Client: The target is a MoaF-like domain-containing protein from Pseudomonadota: MTDTAFPATGHVFKADYGDPVFRVAFDADGKTLRWAPFAAEDFEAAATTETYKATYIRPGVFMVTWQEADGVTVAHVEDFENDTVHAAITLPDHKFLTLTGSWTRLD

The starting nanobody, numbered sequentially, is: QVQLVESGGGLVQAGGSLTLSCVASGRLGGIRTMGWFRQAPGKEREFVAAINLFLGETNYADSVKGRFTISRDDAKNTVYLQMNSLKPEETAVYYCAAGTNSDLSPDPEEYNYWGQGTQVTVSS

A model of the two together, with the target as the first chain:
């Protein structure tokens, strides 16, 4: 039996790349997430909202993508089985970053 | 919506150091860059430094590279400008600015929010 539902919907995750470290809250609507630096003392004041798409890859592994208001593009591979995240990020000036970190549920 | 408050300005002798602080408050979502500009009397506002709030990348005006350092404290929503080896020509009002782009632009028109400024006076 394969569970294809996105496991993060309605939950809060820590994306820990060492530096940076983010808090990522997936809204219950399955359409938006909010994110901020993990150290932010007031998450709601610091958070930015994004509209994302989650694509099932295999059990426990999803590709999660969004584009931010200033043109930053983000592709995540979120591995809920092994608690890892891989991010490919293209900035508006075409600088390209790849990050690998831990991906853990906080609630 | 976003308020920026600078502090740390004052009088310092040439060759001395100062640290400026800028505290951001309000609805900060969407702010990607914070930076410093300065304006001497009769001159246009000049870029000093900027930092990406999430990725930590920095950009500096050539005239300050190696002497000034911009940094951030995410817990306090604060950006700092450490100014070392100050020169009399760096006397100006220093303004904190915040923008919604990640590109660390030296163009003041790319910044959406501005502080009131803090005076830095460097005596010879």
């Amino acid at each position: 039996m394969t569970d294809t539902a996105f496991p993060a919907t309605g939950h809060v995750f820590k994306a820990d790349y060492g530096d940076p470290v983010f808090r990522v809250a997936f809204d219950a609507d399955g359409k938006t997430l909010r994110w901020a630096p993990f150290a932010a003392e007031d998450f709601e004041a610091a958070a930015t909202t994004e509209t994302y798409k989650a694509t099932y890859i295999r059990p426990g592994v999803f590709m999660v993508t969004w584009q931010e208001a200033d043109g930053v593009t983000v592709a995540h591979v979120e591995d809920f089985e092994n608690d890892t995240v891989h991010a490919a990020i293209t900035l508006p000036d075409h600088k390209f970053l790849t990050l690998t970190g831990s991906w853990t549920r906080l609630d | 919506q976003v308020q920026l408050v600078e502090s740390g300005g004052g009088l310092v002798q040439a060759g001395g150091s100062l640290t400026l602080s800028c505290v951001a408050s309000g609805r900060l979502g969407g702010i990607r860059t914070m930076g410093w500009f300065r304006q001497a009397p009769g001159k246009e506002r000049e870029f000093v430094a900027a930092i990406n709030l999430f990725l930590g990348e920095t950009n500096y005006a050539d005239s300050v590279k190696g002497r000034f350092t911009i940094s951030r404290d995410d817990a306090k929503n604060t950006v700092y400008l450490q100014m070392n080896s100050l020169k009399p020509e760096e006397t100006a009002v220093y303004y904190c600015a915040a923008g919604t782009n990640s590109d660390l632009s030296p163009d003041p028109e790319e910044y959406n929010y501005w502080g009131q400024g803090t005076q830095v006076t460097v005596s010879s």

Consultant: All structures and outcomes here come from computational prediction, not measurement.

Client: The first trial is F54P in the binder's CDR2, where F54 packs against target F22, W35 and P37. Is that favourable for binding?

Consultant: No, it is predicted to be highly unfavourable. No reliable binding pose emerges, perhaps because proline restricts the backbone and distorts the loop.

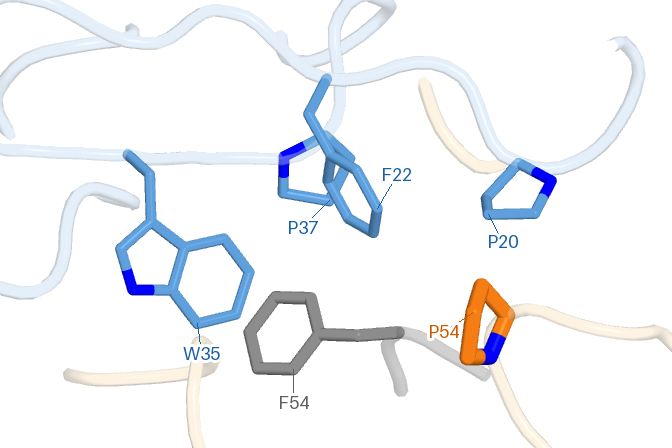
F54P near target F22, W35 and P37, with the old side chain gray, the new one orange and target residues blue. In every panel, a dashed line is a polar contact in that particular model; the text goes by what most predictions agree on, which may be fewer bonds.

Client: Would you expect E57L+D103T to destabilise the complex? E57 in CDR2 forms a salt bridge with target K95; D103 in CDR3 has no lasting contact.

Consultant: No, it is likely stabilised, and this becomes the reference. L57 only grazes target L91 and K95, while T103 rests against P92 and D93, and binder S102 loses its packing on P92. Removing a negative charge near D93 may help, but neither change is tested alone.

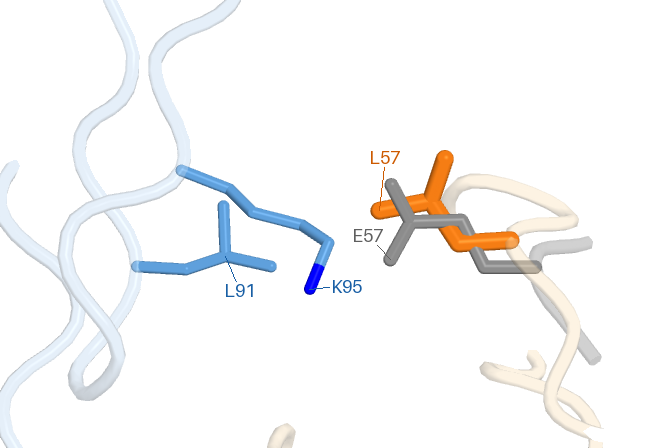
E57L beside target L91 and K95.

Client: With F54Y+T103F, is the complex more or less stable? F54 lies against target F22, W35 and P37, and T103 against P92 and D93.

Consultant: About equally stable in the prediction, so the reference stays. Y54 keeps the same partners and F103 retains only D93. The extra bulk seems to offer no net gain.

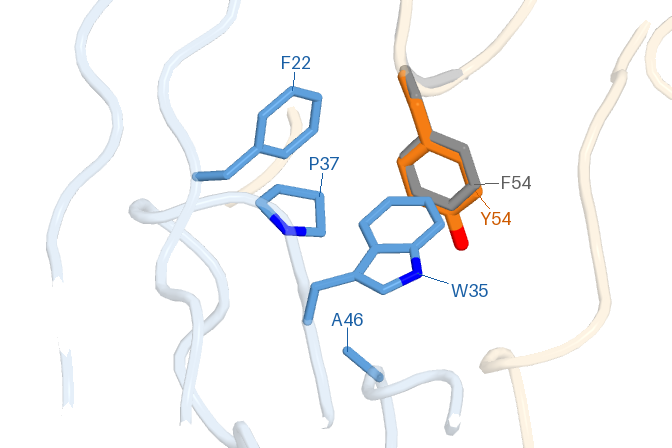
F54Y near target F22, W35 and P37.

Client: I only have budget for improved binding. Does N101D qualify? N101 in CDR3 brushes target D70 and P92.

Consultant: It doesn't; predicted binding is flat. D101 puts a negative charge near target D70, but this peripheral position apparently tolerates it.

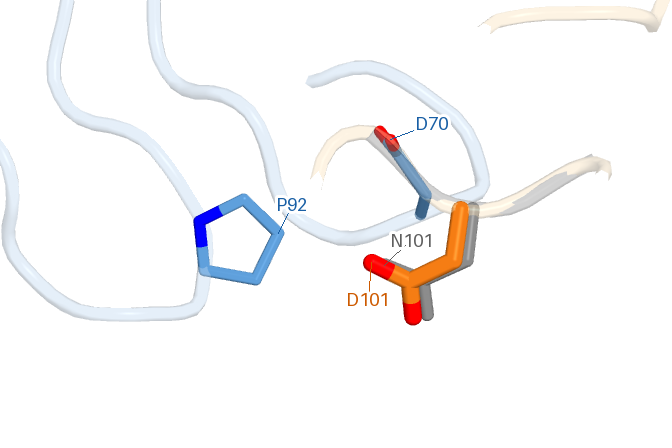
N101D beside target D70 and P92.

Client: Is L28I+R32F in CDR1 favourable? L28 makes a backbone hydrogen bond with target A45, and R32 forms salt bridges with E50 and E68.

Consultant: No, the prediction is far worse, with no trustworthy pose. Phenylalanine cannot pair with those acids, a plausible cause, though L28I may contribute.

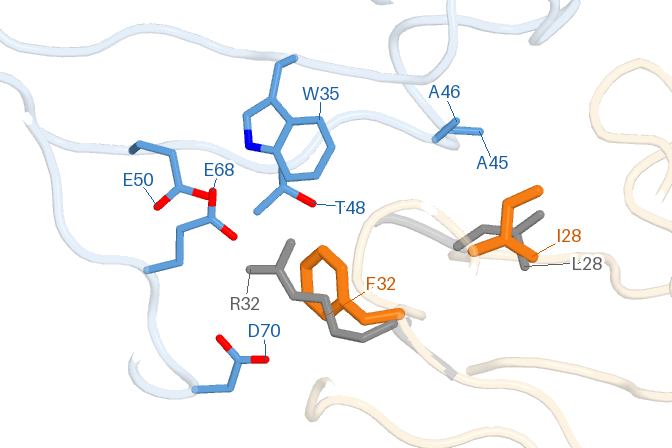
L28I+R32F laid onto the earlier design's pose, near target A45, E50 and E68.

Client: Would F54R, replacing the ring against target F22, W35 and P37, destabilise the complex?

Consultant: No, it is likely stabilised, and F54R joins the reference. R54 still packs against F22 and W35 and adds a salt bridge with target E68. Arginine's hydrocarbon stem and charged tip may suit this mixed aromatic and acidic surface.

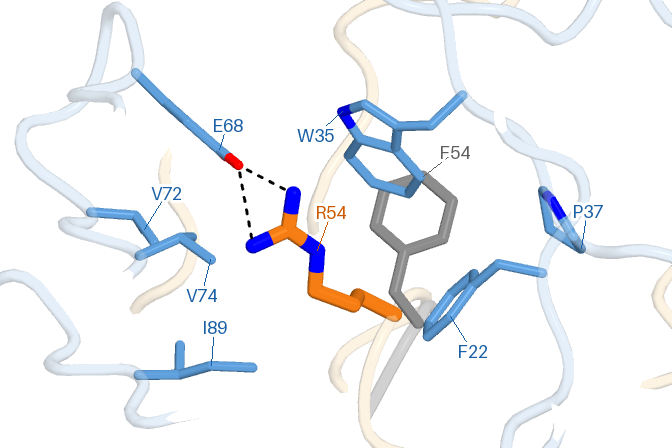
F54R near target F22, W35 and E68.

Client: Is the complex more or less stable with G29L+R32S? G29 in CDR1 bonds backbone to backbone with target A45. R32 now hydrogen-bonds to T48 and pairs with E50, E68 and D70.

Consultant: Much less stable, as modelled. L29 only skims target A47 and T48, and S32 hardly reaches D70. Binder L28 and G30 also lose their backbone bonds to A45 and T48. CDR1 seems to lose both its close fit and its charge pairing.

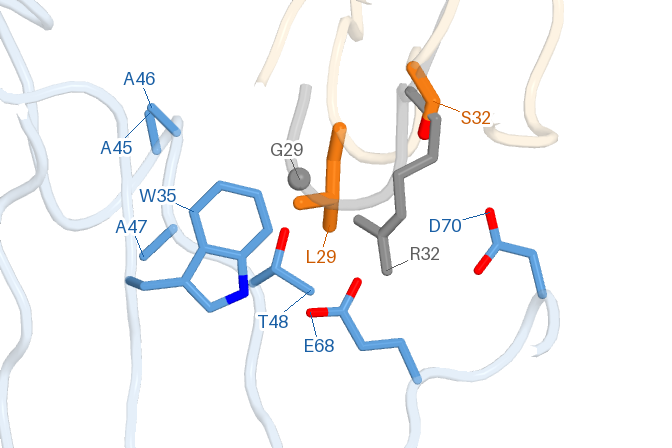
G29L+R32S near target A45, T48, E68 and D70.

Client: Does G29V alone, at that backbone contact with target A45, qualify for my budget?

Consultant: It doesn't; predicted binding drops sharply. V29 makes only glancing contact with target A45 through T48, and binder L28, G30 and R32 lose hydrogen bonds too. A side chain here probably keeps the backbones from meeting.

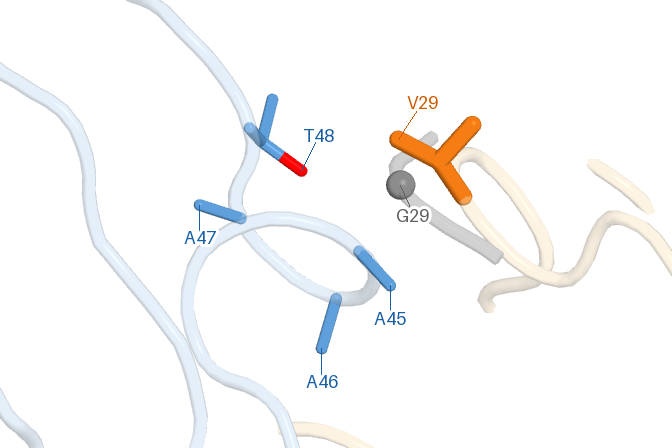
G29V beside target A45, A46, A47 and T48.

Client: Is R54V+T100H favourable? R54 contacts target F22, W35 and E68; T100 in CDR3 grazes D70.

Consultant: No, it is predicted to be unfavourable. V54 keeps the aromatic contacts without the salt bridge, and H100 still only grazes D70. Binder R32 gives up target T48 and D70 and leans on W35. That rearrangement may matter, but I cannot assign it to either change.

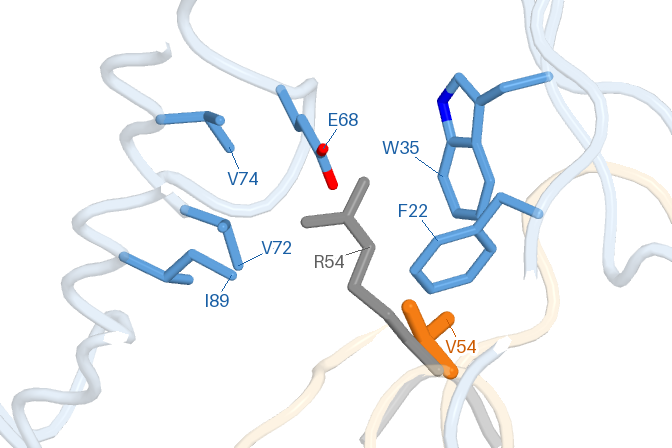
R54V near target F22, W35 and E68.

Client: Would G29S destabilise the complex, given glycine's backbone bond to target A45?

Consultant: Yes, it is likely destabilised. S29 keeps that bond and adds a backbone bond to target T48, but binder G30 and R32 lose theirs to T48. Even a small side chain seems to shift the loop.

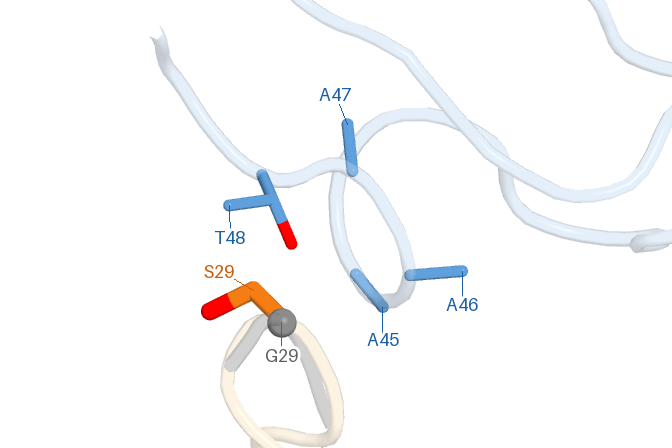
G29S beside target A45 and T48.

Client: And G29S+T100S, changing both the target A45 contact and the light touch on D70: more or less stable?

Consultant: Less stable, by prediction. The same exchange occurs at target T48, binder R32 also loses E50, and S100 remains marginal to D70. T100S brings no evident rescue.

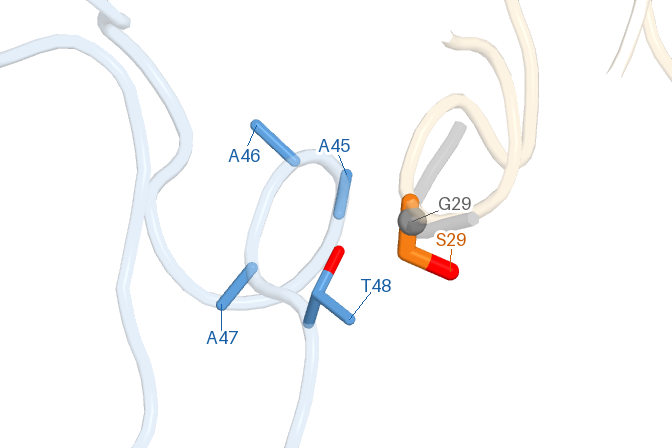
G29S near target A45, A47 and T48.

Client: Does R27P+R54V earn a place in the budget? R27 in CDR1 brushes target A45; R54 engages F22, W35 and E68.

Consultant: It doesn't; predicted binding goes down. P27 still brushes A45, and V54 keeps only F22 and W35. Binder G30 loses target T48, while R32 trades E50 and D70 for W35. Both valine variants disturb R32, which suggests V54 is responsible without isolating it.

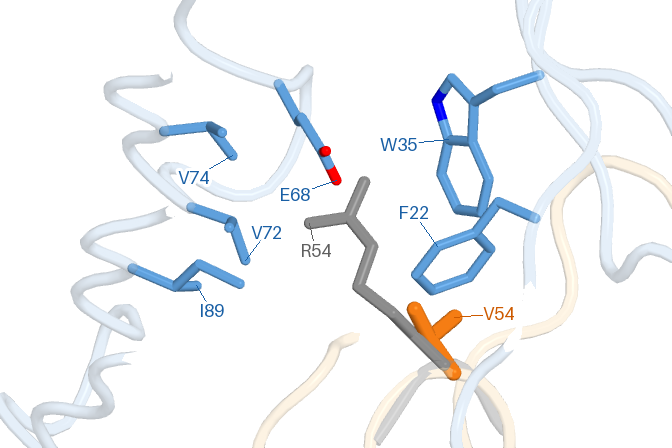
R54V beside target F22, W35 and E68.

Client: Is R54A favourable? It shortens the side chain touching target F22, W35 and E68.

Consultant: Yes, it is predicted to be favourable, and it enters the reference. A54 still packs against F22 and W35, and the backbone bond to target T48 passes from binder G30 to G29. The salt bridge at 54 is evidently dispensable. A small residue may let the loops settle better, though the contacts don't fully explain the gain.

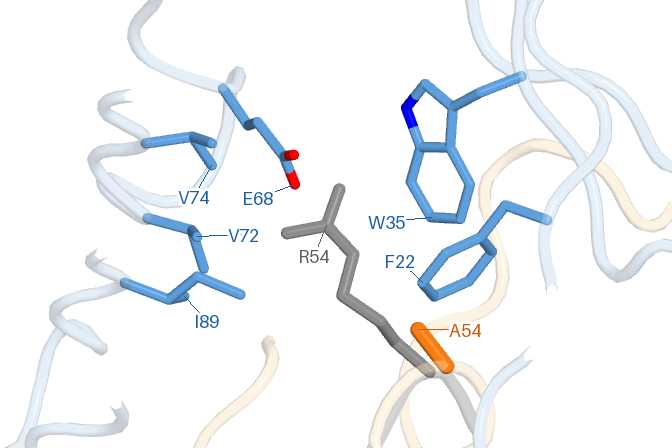
R54A near target F22, W35 and E68.

Client: Would you expect L55F to destabilise the complex? L55 in CDR2 sits against target I89, L91 and L97.

Consultant: No, stability likely stays the same, so leucine remains. F55 keeps I89 and L97, loses L91 and reaches target P20, F22 and L99. This hydrophobic patch appears to accept either residue.

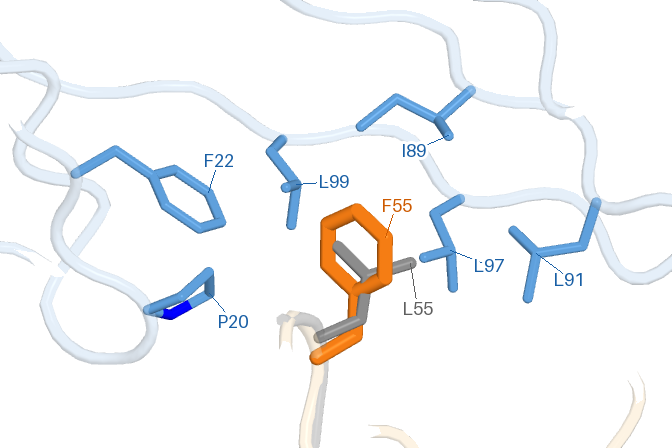
F55 from the L55F change among target P20, F22, I89, L91, L97 and L99.

Client: Is the complex more or less stable with R32N? R32 currently forms salt bridges with target E68 and D70.

Consultant: The model makes it less stable. N32 offers a hydrogen bond to D70, and the target T48 bond returns from binder G29 to G30. A short, neutral amide is probably a poor substitute for a positive charge among acids.

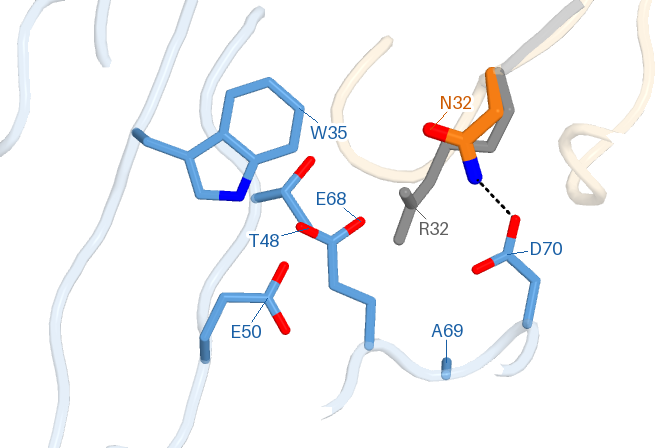
R32N near target T48, E68 and D70.

Client: Does S102N qualify for the budget? S102 in CDR3 hydrogen-bonds to target D70 through both backbone and side chain.

Consultant: It doesn't; computed binding falls steeply. N102 keeps those bonds and adds packing with target D70, V72 and P92, but binder R32 loses D70 and T103 loses D93. The larger residue may gain its contacts by displacing its neighbours.

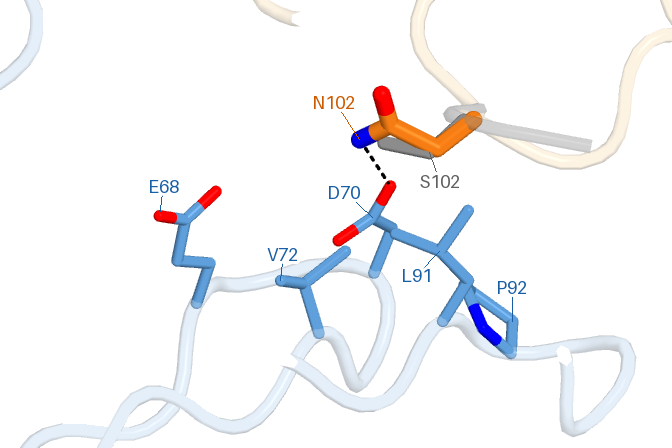
S102N beside target D70, V72 and P92.

Client: Is R27N+S102R favourable? R27 skims target A45, and S102 holds D70.

Consultant: No, it is predicted to be strongly unfavourable, and no dependable pose is found. Crowding at 102 would fit the asparagine result, although R27N's share is unknown.

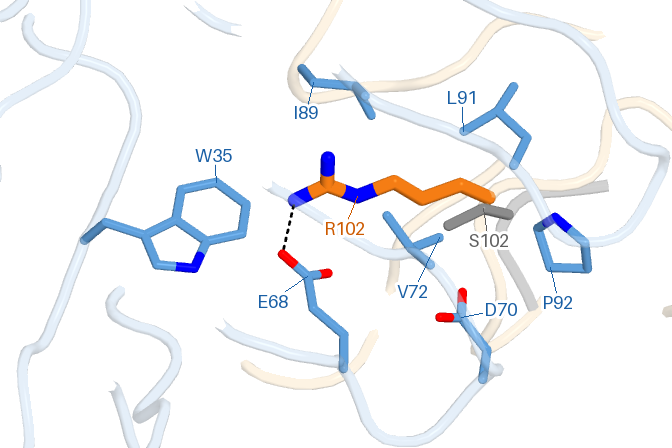
S102R near target E68, D70, V72 and P92.

Client: Would R32Q, at the salt bridges with target E68 and D70, destabilise the complex?

Consultant: Yes, it is likely destabilised severely. Q32 makes only faint contact with target W35, E68 and D70, and the T48 bond again moves to binder G30. Though longer than asparagine, glutamine lacks its hydrogen bond to D70, which may explain the larger loss.

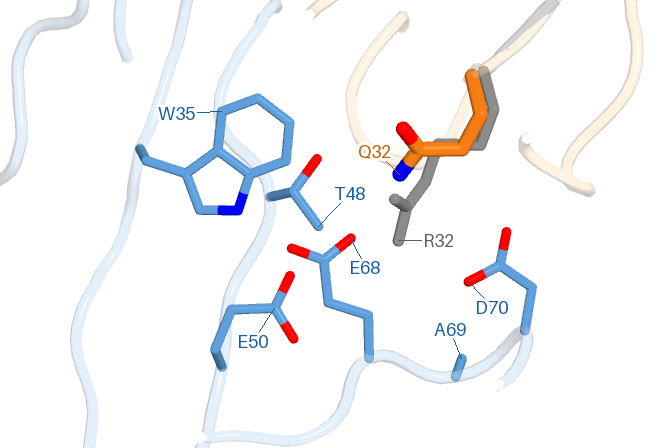
R32Q near target W35, E68 and D70.

Client: With G29W, is the complex more or less stable? G29's backbone now bonds to target A45 and T48.

Consultant: Far less stable in the prediction. W29 merely brushes target A45 and A47, and binder L28 loses its A45 bond too. The bulky ring presumably pushes the loop away.

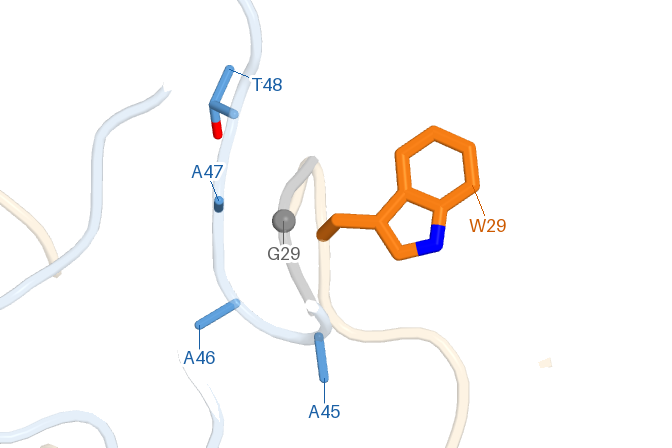
G29W beside target A45, A47 and T48.

Client: Which design is best overall?

Consultant: The one carrying F54A+E57L+D103T, predicted to bind far better than the start, with a confidently modelled interface: QVQLVESGGGLVQAGGSLTLSCVASGRLGGIRTMGWFRQAPGKEREFVAAINLALGLTNYADSVKGRFTISRDDAKNTVYLQMNSLKPEETAVYYCAAGTNSTLSPDPEEYNYWGQGTQVTVSS

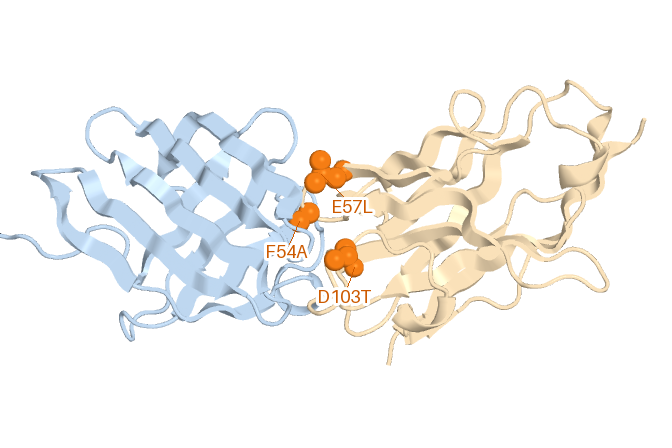
The final complex, with the target pale blue, the binder pale orange and side chains that differ from the start as orange spheres.

Client: What does this target want from a binder?

Consultant: The predictions favour a close backbone fit in CDR1, with binder L28 and G29 bonding to target A45, and G29 to T48. Keep glycine at 29 and arginine at 32, facing the acidic E68 and D70.

In CDR2, they favour alanine at 54 against target F22 and W35, with arginine next. Position 55 takes leucine or phenylalanine on the patch around I89 and L97, while L57 packs against K95 and L97.

In CDR3, they favour a small serine at 102 bonding to target D70, with T103 against P92 and D93, though T103's benefit is only seen together with L57. In the framework, binder R72 pairs with target D19 and binder D74 rests on P37; neither is varied.

The predictions argue against side chains at 29, neutral residues at 32, proline and possibly valine at 54, and extra bulk at 102, even where it adds contacts.